Fitting a nanobody to the helical face of a Bacillus DUF7018 protein

How do you grip a surface that is greasy in one place and charged right next door? That is the problem posed by our target, a DUF7018 domain-containing protein from Bacillus. The site is largely helical, with hydrocarbon side chains lying among threonines, glycines, acids and bases. A binder has to cover the hydrocarbon without leaving the neighbouring polar groups short of partners. Every structure and outcome I describe is computed, and none has been measured.

Here is the target: MNAKKLVIFVLPIMLLGGCGTDSTDKVEKKLGSKIESKEEKTVNSTRKLKVEEYAPALIEPMTDATKIFTDIENLLKTDKPYEEFKADHQVMVTSLNKDFKKIKEINPPNEFVEEQKQMVKVMETYEEACRLQTEAFSEKNKEKMELSKQKMYEAGKLSKEITTRIGDRLGEMERQGKG

And here is the starting binder, a nanobody: DVQLVESGGGLVQAGGSLRVSCAASGRTSRIYTMGWFRQAPGKEREFVAAIQTLVDITYYADSVKGRFTISRDSAKNTVYLQMNSLKPEDTAVYYCAADRNIIIPGFLQAEDIDYWGQGTQVTVSS

Modelled complex:
Amino acid sequence: MNAKKLVIFVLPIMLLGGCGTDSTDKVEKKLGSKIESKEEKTVNSTRKLKVEEYAPALIEPMTDATKIFTDIENLLKTDKPYEEFKADHQVMVTSLNKDFKKIKEINPPNEFVEEQKQMVKVMETYEEACRLQTEAFSEKNKEKMELSKQKMYEAGKLSKEITTRIGDRLGEMERQGKG
Amino acid sequence: DVQLVESGGGLVQAGGSLRVSCAASGRTSRIYTMGWFRQAPGKEREFVAAIQTLVDITYYADSVKGRFTISRDSAKNTVYLQMNSLKPEDTAVYYCAADRNIIIPGFLQAEDIDYWGQGTQVTVSS
């Protein structure tokens, strides 16, 4: 299988390792009461980050999301009918959306405003891809499934470009800051 | 522009321990992920462990969790893999890997890794 096909079916940034199962139970409870999470303010979490804080702020939620994408991929490989894994899939997608929200709410330092704008677009594309995937399973719609895969691939490619550029820019800033 | 040199491989009996090291040199300031892959005869190169250098978050393949520990010495640009409770199935060439991406790279996809070492042989006898 070539790398392009694998990226379509798998997380664009692939990590193994455990974020554990904590996302499962929390999501089920939240389905009953969720509204506040939207405007909760972010006020406390929107403090403008220092340059050295930006990459660490991305790493944790992106790593968690990557683990969840991997779990979804493994679930899809089982060739089970959607009804057998629907509840698990919905919990996983809800947990992904929480990670995407954390990333979108980062208040970047001036040096990374453009990267953050692009990352927000990546997260929105992932959100759309997850919605399409859920609809595709519920409706048995191959066209929506293919569109979801295309959006996953698009988001993953952009995400990789952005995170690579962040690393390159951090290295460049370190060299210049010492001169 | 980045060079990785592994050391510490060898022959060990099942149940034993071994530590391998990887020293990075060159343009290391933009290396944000370092880790280990391994390749057994007749198999694909597979992910073993990685460490993210900004926050020291570590990741392990399921097959080595609880037995292997990755660590690093930032002053020396060196990562270590402590391998305990070794099994014959751990026999492989162990490759150091390093990547420019701040997110730990393709643990299922070796072709996404920017830099590779030459490998060091680990052989676990029954």

Residues are numbered sequentially along each chain, with no antibody numbering scheme. Changes are always made in the nanobody, and each step is judged against the current lead, the best design up to that point.

At the outset, the nanobody's first binding loop, CDR1, rests Tyr32 against the target's Gly167 and Leu170. CDR2 covers the target's Pro56 and Ile59. CDR3 lays Ile102 and Ile103 on the hydrophobic patch around that same Ile59, while its Asn101 hydrogen bonds to the target's Thr163, Thr164 and Lys160 backbone.

We begin with lysine in place of Tyr32 in CDR1 and threonine in place of Pro105 in CDR3. Predicted binding trails far behind that of the starting design. The tyrosine had hydrogen bonded to the backbone of the target's Gly167 and Gly171, whereas the proline had no lasting contact. The variant finds no convincing pose. A flexible, charged lysine may be poorly suited to lying against a helix here, though either change could be responsible.

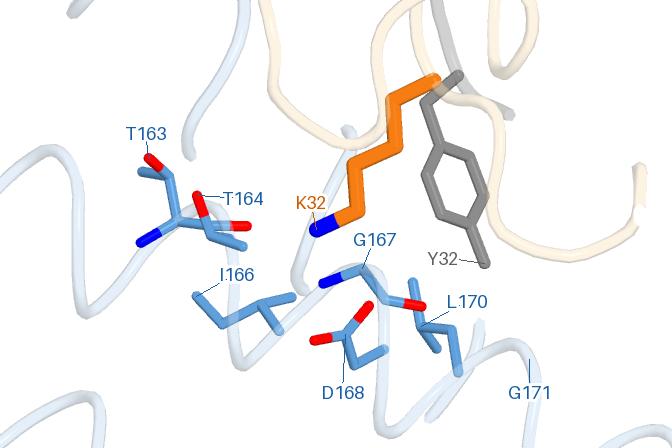
Lysine in place of the nanobody's Tyr32, laid onto the earlier pose by target Gly167, Leu170 and Gly171, with the old side chain gray, the new one orange and target residues blue. These views use one predicted model apiece and draw its polar contacts as dashes; a bond that most other predictions lack is treated as absent in the text.

When you put valine in place of Ile57 in CDR2 and leucine in place of Ile104 in CDR3, predicted affinity falls. Ile57 only grazed the target's Ile59 and Glu60, and Ile104 made no consistent contact, yet the variant cannot be placed reliably. The contacts do not explain why such mild changes cost anything.

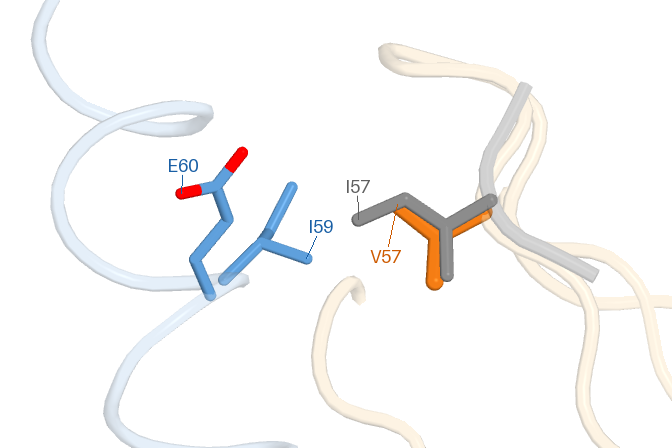
Valine in place of the nanobody's Ile57, beside target Ile59 and Glu60.

Now take tryptophan in place of both Ile104 and Gly106 in CDR3. The computed effect leaves binding comparable to that of the current lead. Neither original residue held the target. The pose moves, but Trp104 still finds no partner and Trp106 only brushes the target's Gly156. Large rings apparently add little when they cover so little. We keep the starting design.

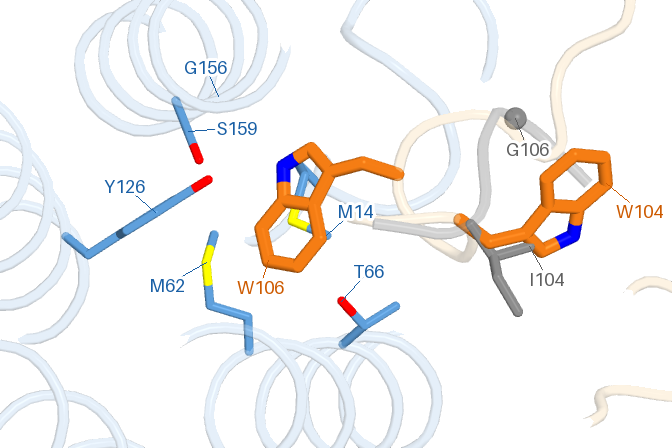
Tryptophans in place of the nanobody's Ile104 and Gly106, with the old binder laid onto the new pose, near target Met62, Thr66 and Gly156.

Methionine in place of Ile103, with asparagine in place of Gln109, both in CDR3, is predicted to be beneficial. Methionine meets the same target residues as isoleucine did, Ile59, Met62 and Thr163, and its longer, unbranched chain may settle among them more easily. Asn109 gives up the glutamine's contact with target Leu6. As the binder shifts, its Asn101 gains packing against target Thr164, and its Tyr32 loses the bond to target Gly167. We cannot divide the credit, and both changes enter the current lead.

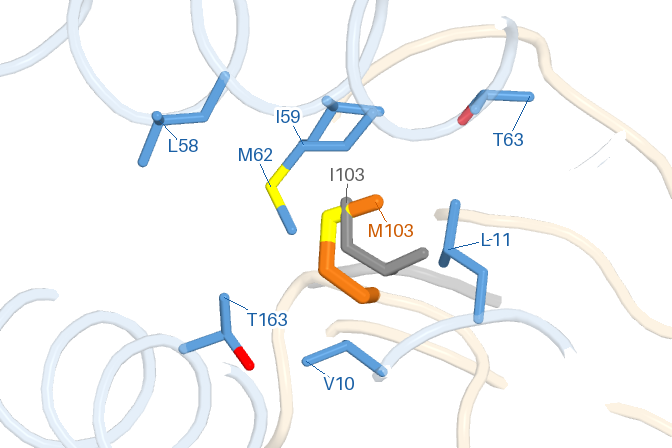
Methionine in place of the nanobody's Ile103, among target Ile59, Met62 and Thr163.

With glutamine in place of Tyr32, modelled binding surpasses that of the current lead. The tyrosine lay against target Gly167 and Leu170 and bonded to the backbone of Gly171. Glutamine stays against Gly167 and bonds to its backbone instead. The pose adjusts, so that the nanobody's Ser29 picks up the Gly171 bond, while its Arg30 loses a salt bridge to target Asp168. Glycine leaves a helix backbone accessible, and a slim, neutral amide plausibly suits that opening. This change stands alone, so it earns the credit, and we carry it forward.

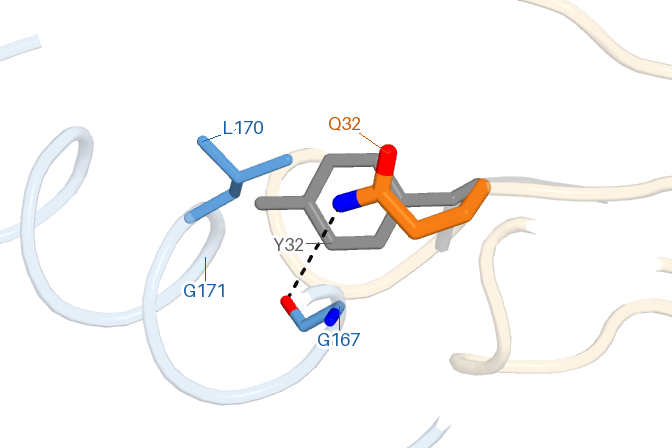
Glutamine in place of the nanobody's Tyr32, beside target Gly167, Leu170 and Gly171.

Put threonine in place of Ser29 in CDR1 and aspartate in place of Val55 in CDR2, and expected affinity drops sharply. The serine had that bond to target Gly171 and leaned on Glu174, and the valine rested on target Pro56. No dependable pose remains. A carboxylate against a proline ring could be costly to strip of water, and threonine's extra methyl might crowd the helix.

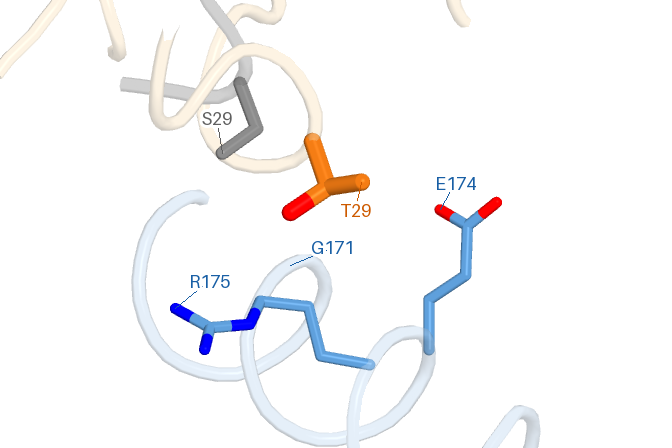
Threonine in place of the nanobody's Ser29, near target Gly171, Glu174 and Arg175.

Next come glycine in place of Val55 and phenylalanine in place of Ile57. Predicted binding is reduced. Glycine has no side chain to cover target Pro56, and that contact goes. Position 57 moves from the target's Thr63 to its Ile59 and Glu60. In the altered pose, the nanobody's Ser29 and Gln32 lose their bonds to the target backbone, and its Leu54 leaves target Ile59. Notice how changes in one loop reach another.

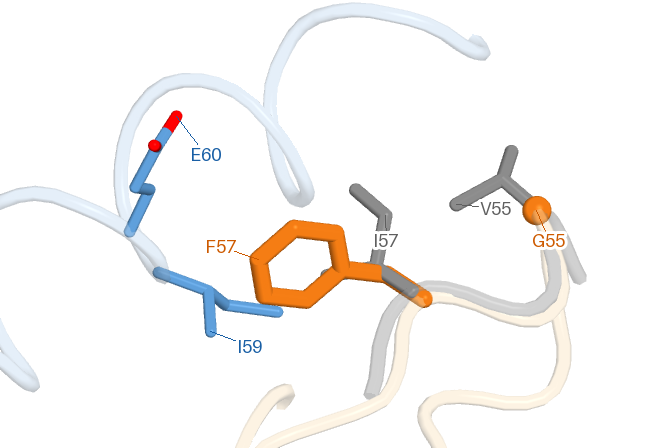
Glycine and phenylalanine in place of the nanobody's Val55 and Ile57, with the old binder laid onto the new pose, near target Ile59 and Glu60.

Phenylalanine in place of Val55, together with serine in place of Thr58 in CDR2, is predicted to be very harmful. The ring keeps valine's contact with target Pro56 and adds Ala55, while the nanobody's position 58 stays clear of the target either way. But the binder moves, its Ser29 leaving target Gly171 and Glu174, and its Leu54 leaving target Ile59. I suspect the ring is too bulky, although the serine could also affect the loop.

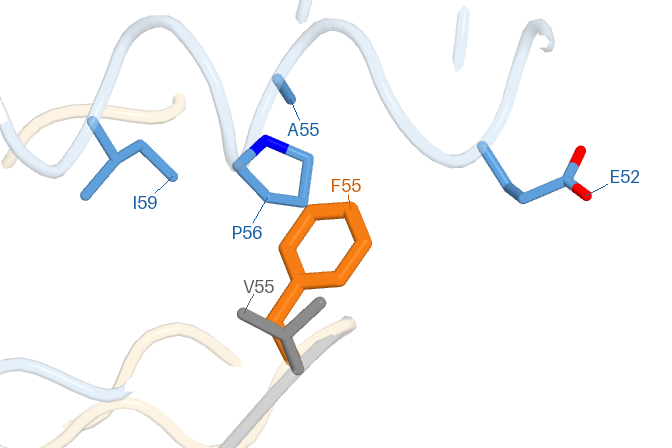
Phenylalanine in place of the nanobody's Val55, with the old binder laid onto the new pose, beside target Ala55, Pro56 and Ile59.

With valine in place of Asn101 and glycine in place of Pro105, computed binding lags far behind the current lead. Valine touches target Lys160 and Thr163, but its side chain cannot replace the amide's hydrogen bonds there and at Thr164. Glycine loses the contact that the proline has by now with target Lys160, and may loosen the loop. The shifted binder gains a salt bridge from its Asp99 to that lysine, but its Ser29 and Leu54 again let go. The lost hydrogen bonding is a likely contributor.

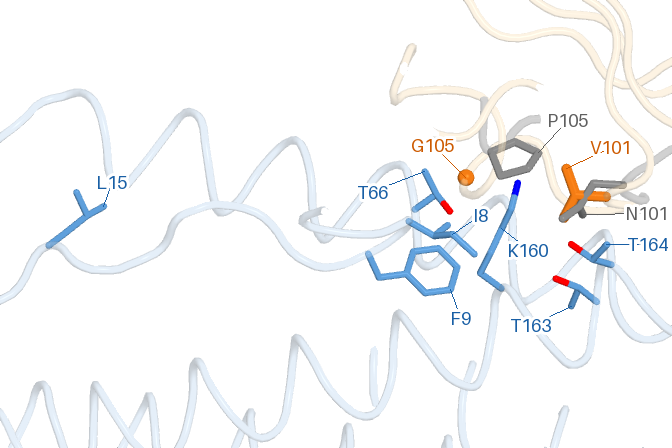
Valine and glycine in place of the nanobody's Asn101 and Pro105, near target Thr66, Lys160, Thr163 and Thr164.

When you put lysine in place of Gln32 and arginine in place of Ile104, predicted affinity falls steeply. Glutamine was bonded to the backbone of target Gly167, while isoleucine had no regular partner, and the variant has no trustworthy pose. Lysine at position 32 has now accompanied this result twice, which suggests a charge is unwelcome there, though it has never been tried alone.

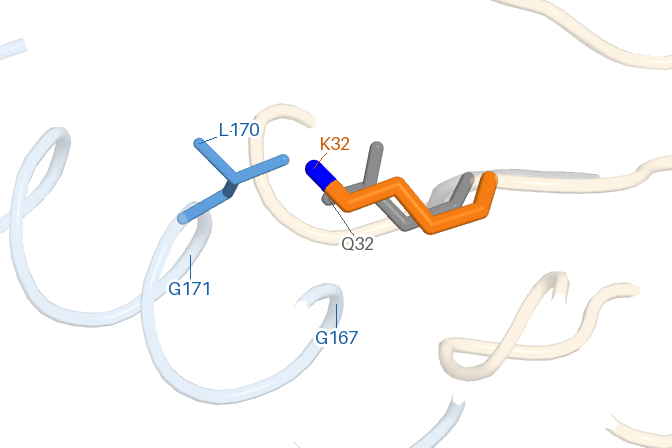
Lysine in place of the nanobody's Gln32, laid onto the earlier pose by target Gly167, Leu170 and Gly171.

Consider serine in place of Arg30 in CDR1, with threonine in place of Pro105. Modelled binding improves on the current lead. The arginine no longer had a stable partner, whereas serine hydrogen bonds to target Arg175, and in the new pose so does the nanobody's Ser29. Removing a positive charge near that arginine may help. Thr105 trades the proline's contact with target Lys160 for a glancing one with Thr66, and the nanobody's Leu54 loosens from target Ile59. Both changes are kept. Threonine is evidently tolerable here, which casts more suspicion on the lysine in our first step.

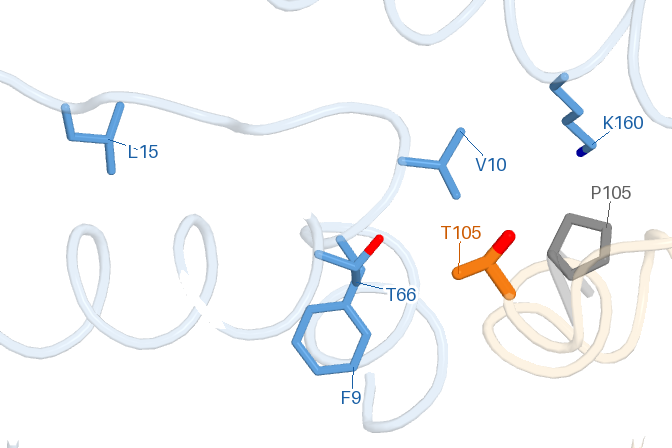
Threonine in place of the nanobody's Pro105, near target Thr66 and Lys160.

Asparagine in place of Leu54 in CDR2, with isoleucine in place of Leu108 in CDR3, is expected to do considerable harm. Leu54 only skimmed target Ala55, Pro56, Ile59 and Leu170, and asparagine loses even that. Ile108 just reaches target Leu15, where leucine had no firm contact. The binder shifts, losing the bond from its Gln32 to target Gly167 and the packing of its Val55 and Ile57 on target Ile59 and Thr63. Perhaps even a light hydrophobic touch helps seat CDR2.

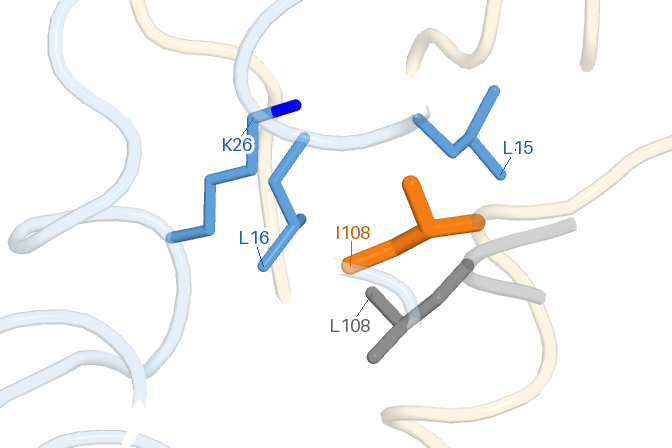
Isoleucine in place of the nanobody's Leu108, with the old binder laid onto the new pose, near target Leu15 and Leu16.

With glycine in place of Ser30 and valine in place of Met103, predicted binding trails the current lead. Glycine gives up the hydrogen bond to target Arg175. Valine retains methionine's target partners, Ile59, Met62 and Thr163, but may fill the space less well. The pose shifts, and new contacts from the nanobody's Ile102 to target Leu58 and from its Thr105 to target Thr66 do not make up the difference.

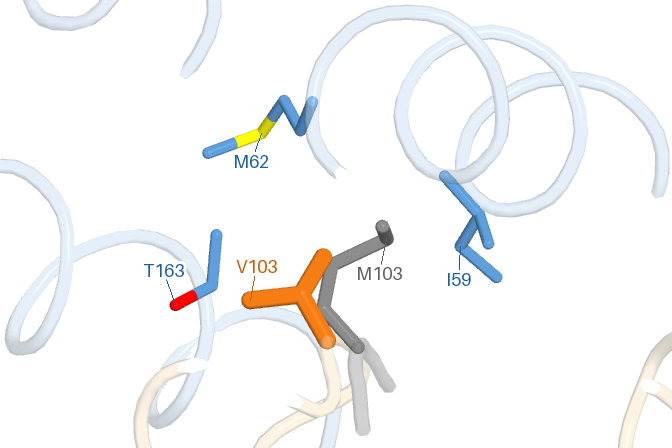
Valine in place of the nanobody's Met103, with the old binder laid onto the new pose, among target Ile59, Met62 and Thr163.

Put threonine in place of Val55 and alanine in place of Gly106, and computed affinity rises. Threonine has nearly valine's shape and keeps its contacts with target Pro56 and Ile59. Alanine, like the glycine, stays off the target, but might steady the loop. As the binder resettles, its Tyr59 takes over from Ile57 against target Thr63, and its Ser29 loses the bond to target Gly171. The contacts do not single out a cause. Both changes join the current lead.

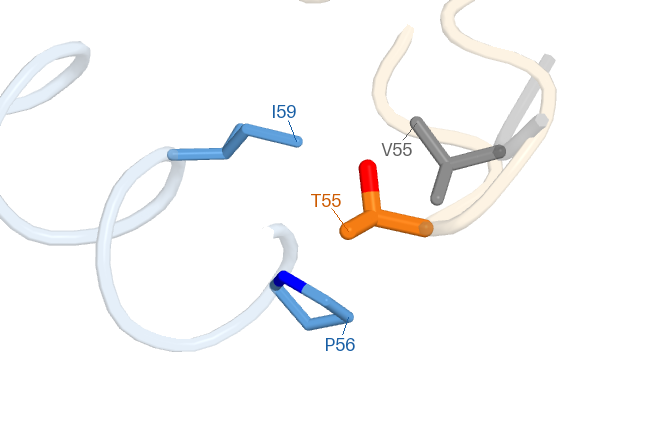
Threonine in place of the nanobody's Val55, against target Pro56 and Ile59.

Now try glycine in place of Thr58 and phenylalanine in place of Ile102. Predicted binding is greatly reduced. Ile102 sat among target Ala55, Ile59, Thr163 and Ile166, with a backbone hydrogen bond to Thr163. Phenylalanine keeps those neighbours and adds target Leu58, but loses the bond. The nanobody's position 58 remains out of contact, while its Thr55 lifts off target Pro56 and Ile59. The ring may prop the binder away, or glycine may unsettle CDR2.

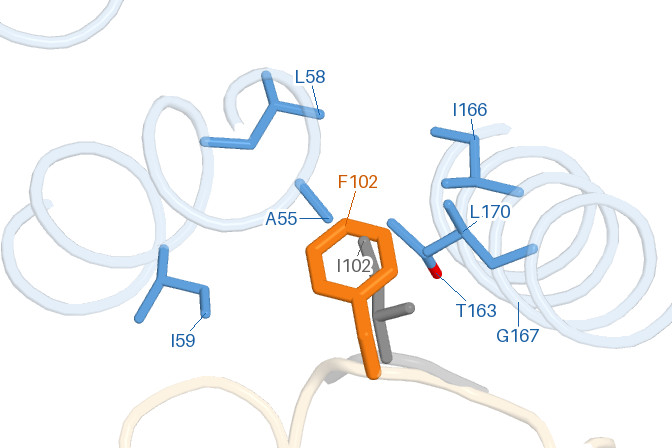
Phenylalanine in place of the nanobody's Ile102, among target Ala55, Leu58, Ile59, Thr163 and Ile166.

So the best design carries Ser30, Gln32, Thr55, Met103, Thr105, Ala106 and Asn109. It is predicted to bind far better than the start, with a confidently modelled interface.

Its sequence is: DVQLVESGGGLVQAGGSLRVSCAASGRTSSIQTMGWFRQAPGKEREFVAAIQTLTDITYYADSVKGRFTISRDSAKNTVYLQMNSLKPEDTAVYYCAADRNIMITAFLNAEDIDYWGQGTQVTVSS

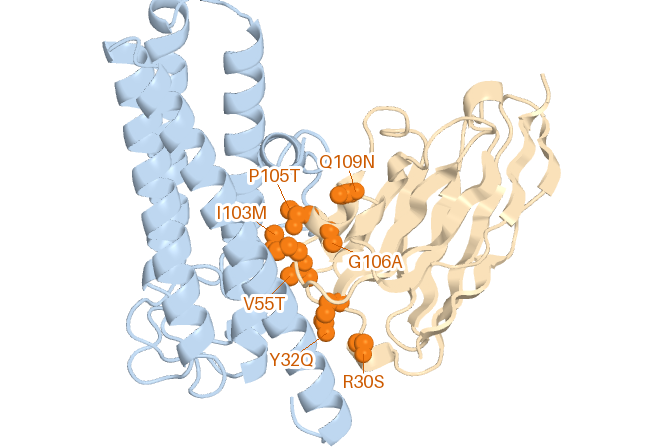
The whole final complex, with the target pale blue, the nanobody pale orange and side chains that differ from the start as orange spheres.

What, then, does this target want? At the centre, the predictions favor flexible or aliphatic hydrophobic side chains, the nanobody's Ile102 and Met103, on the patch formed by target Ala55, Ile59, Met62, Thr163 and Ile166. Beside them they favor an amide, Asn101, bonding to the target's threonines and Lys160 backbone. In CDR1 they favor neutral polar groups, with Gln32 at the backbone of target Gly167, and Ser29 and Ser30 at target Arg175. In CDR2 they favor a small branched residue at position 55 over target Pro56 and Ile59, with leucine retained at 54. The final model also has the nanobody's Tyr59 bonding to target Thr63, and salt bridges from its Arg100 and Asp112 to target Asp168 and Lys160, though no step tests these.

The cautions are less certain, because they come from paired changes. The predictions argue against lysine at the nanobody's position 32, against a charge, a ring or glycine at 55, against a ring at 102, and against giving up the hydrogen bonding side chains at 30 and 101. Above all, they favor side chains that fit their own spot while letting all three loops stay seated.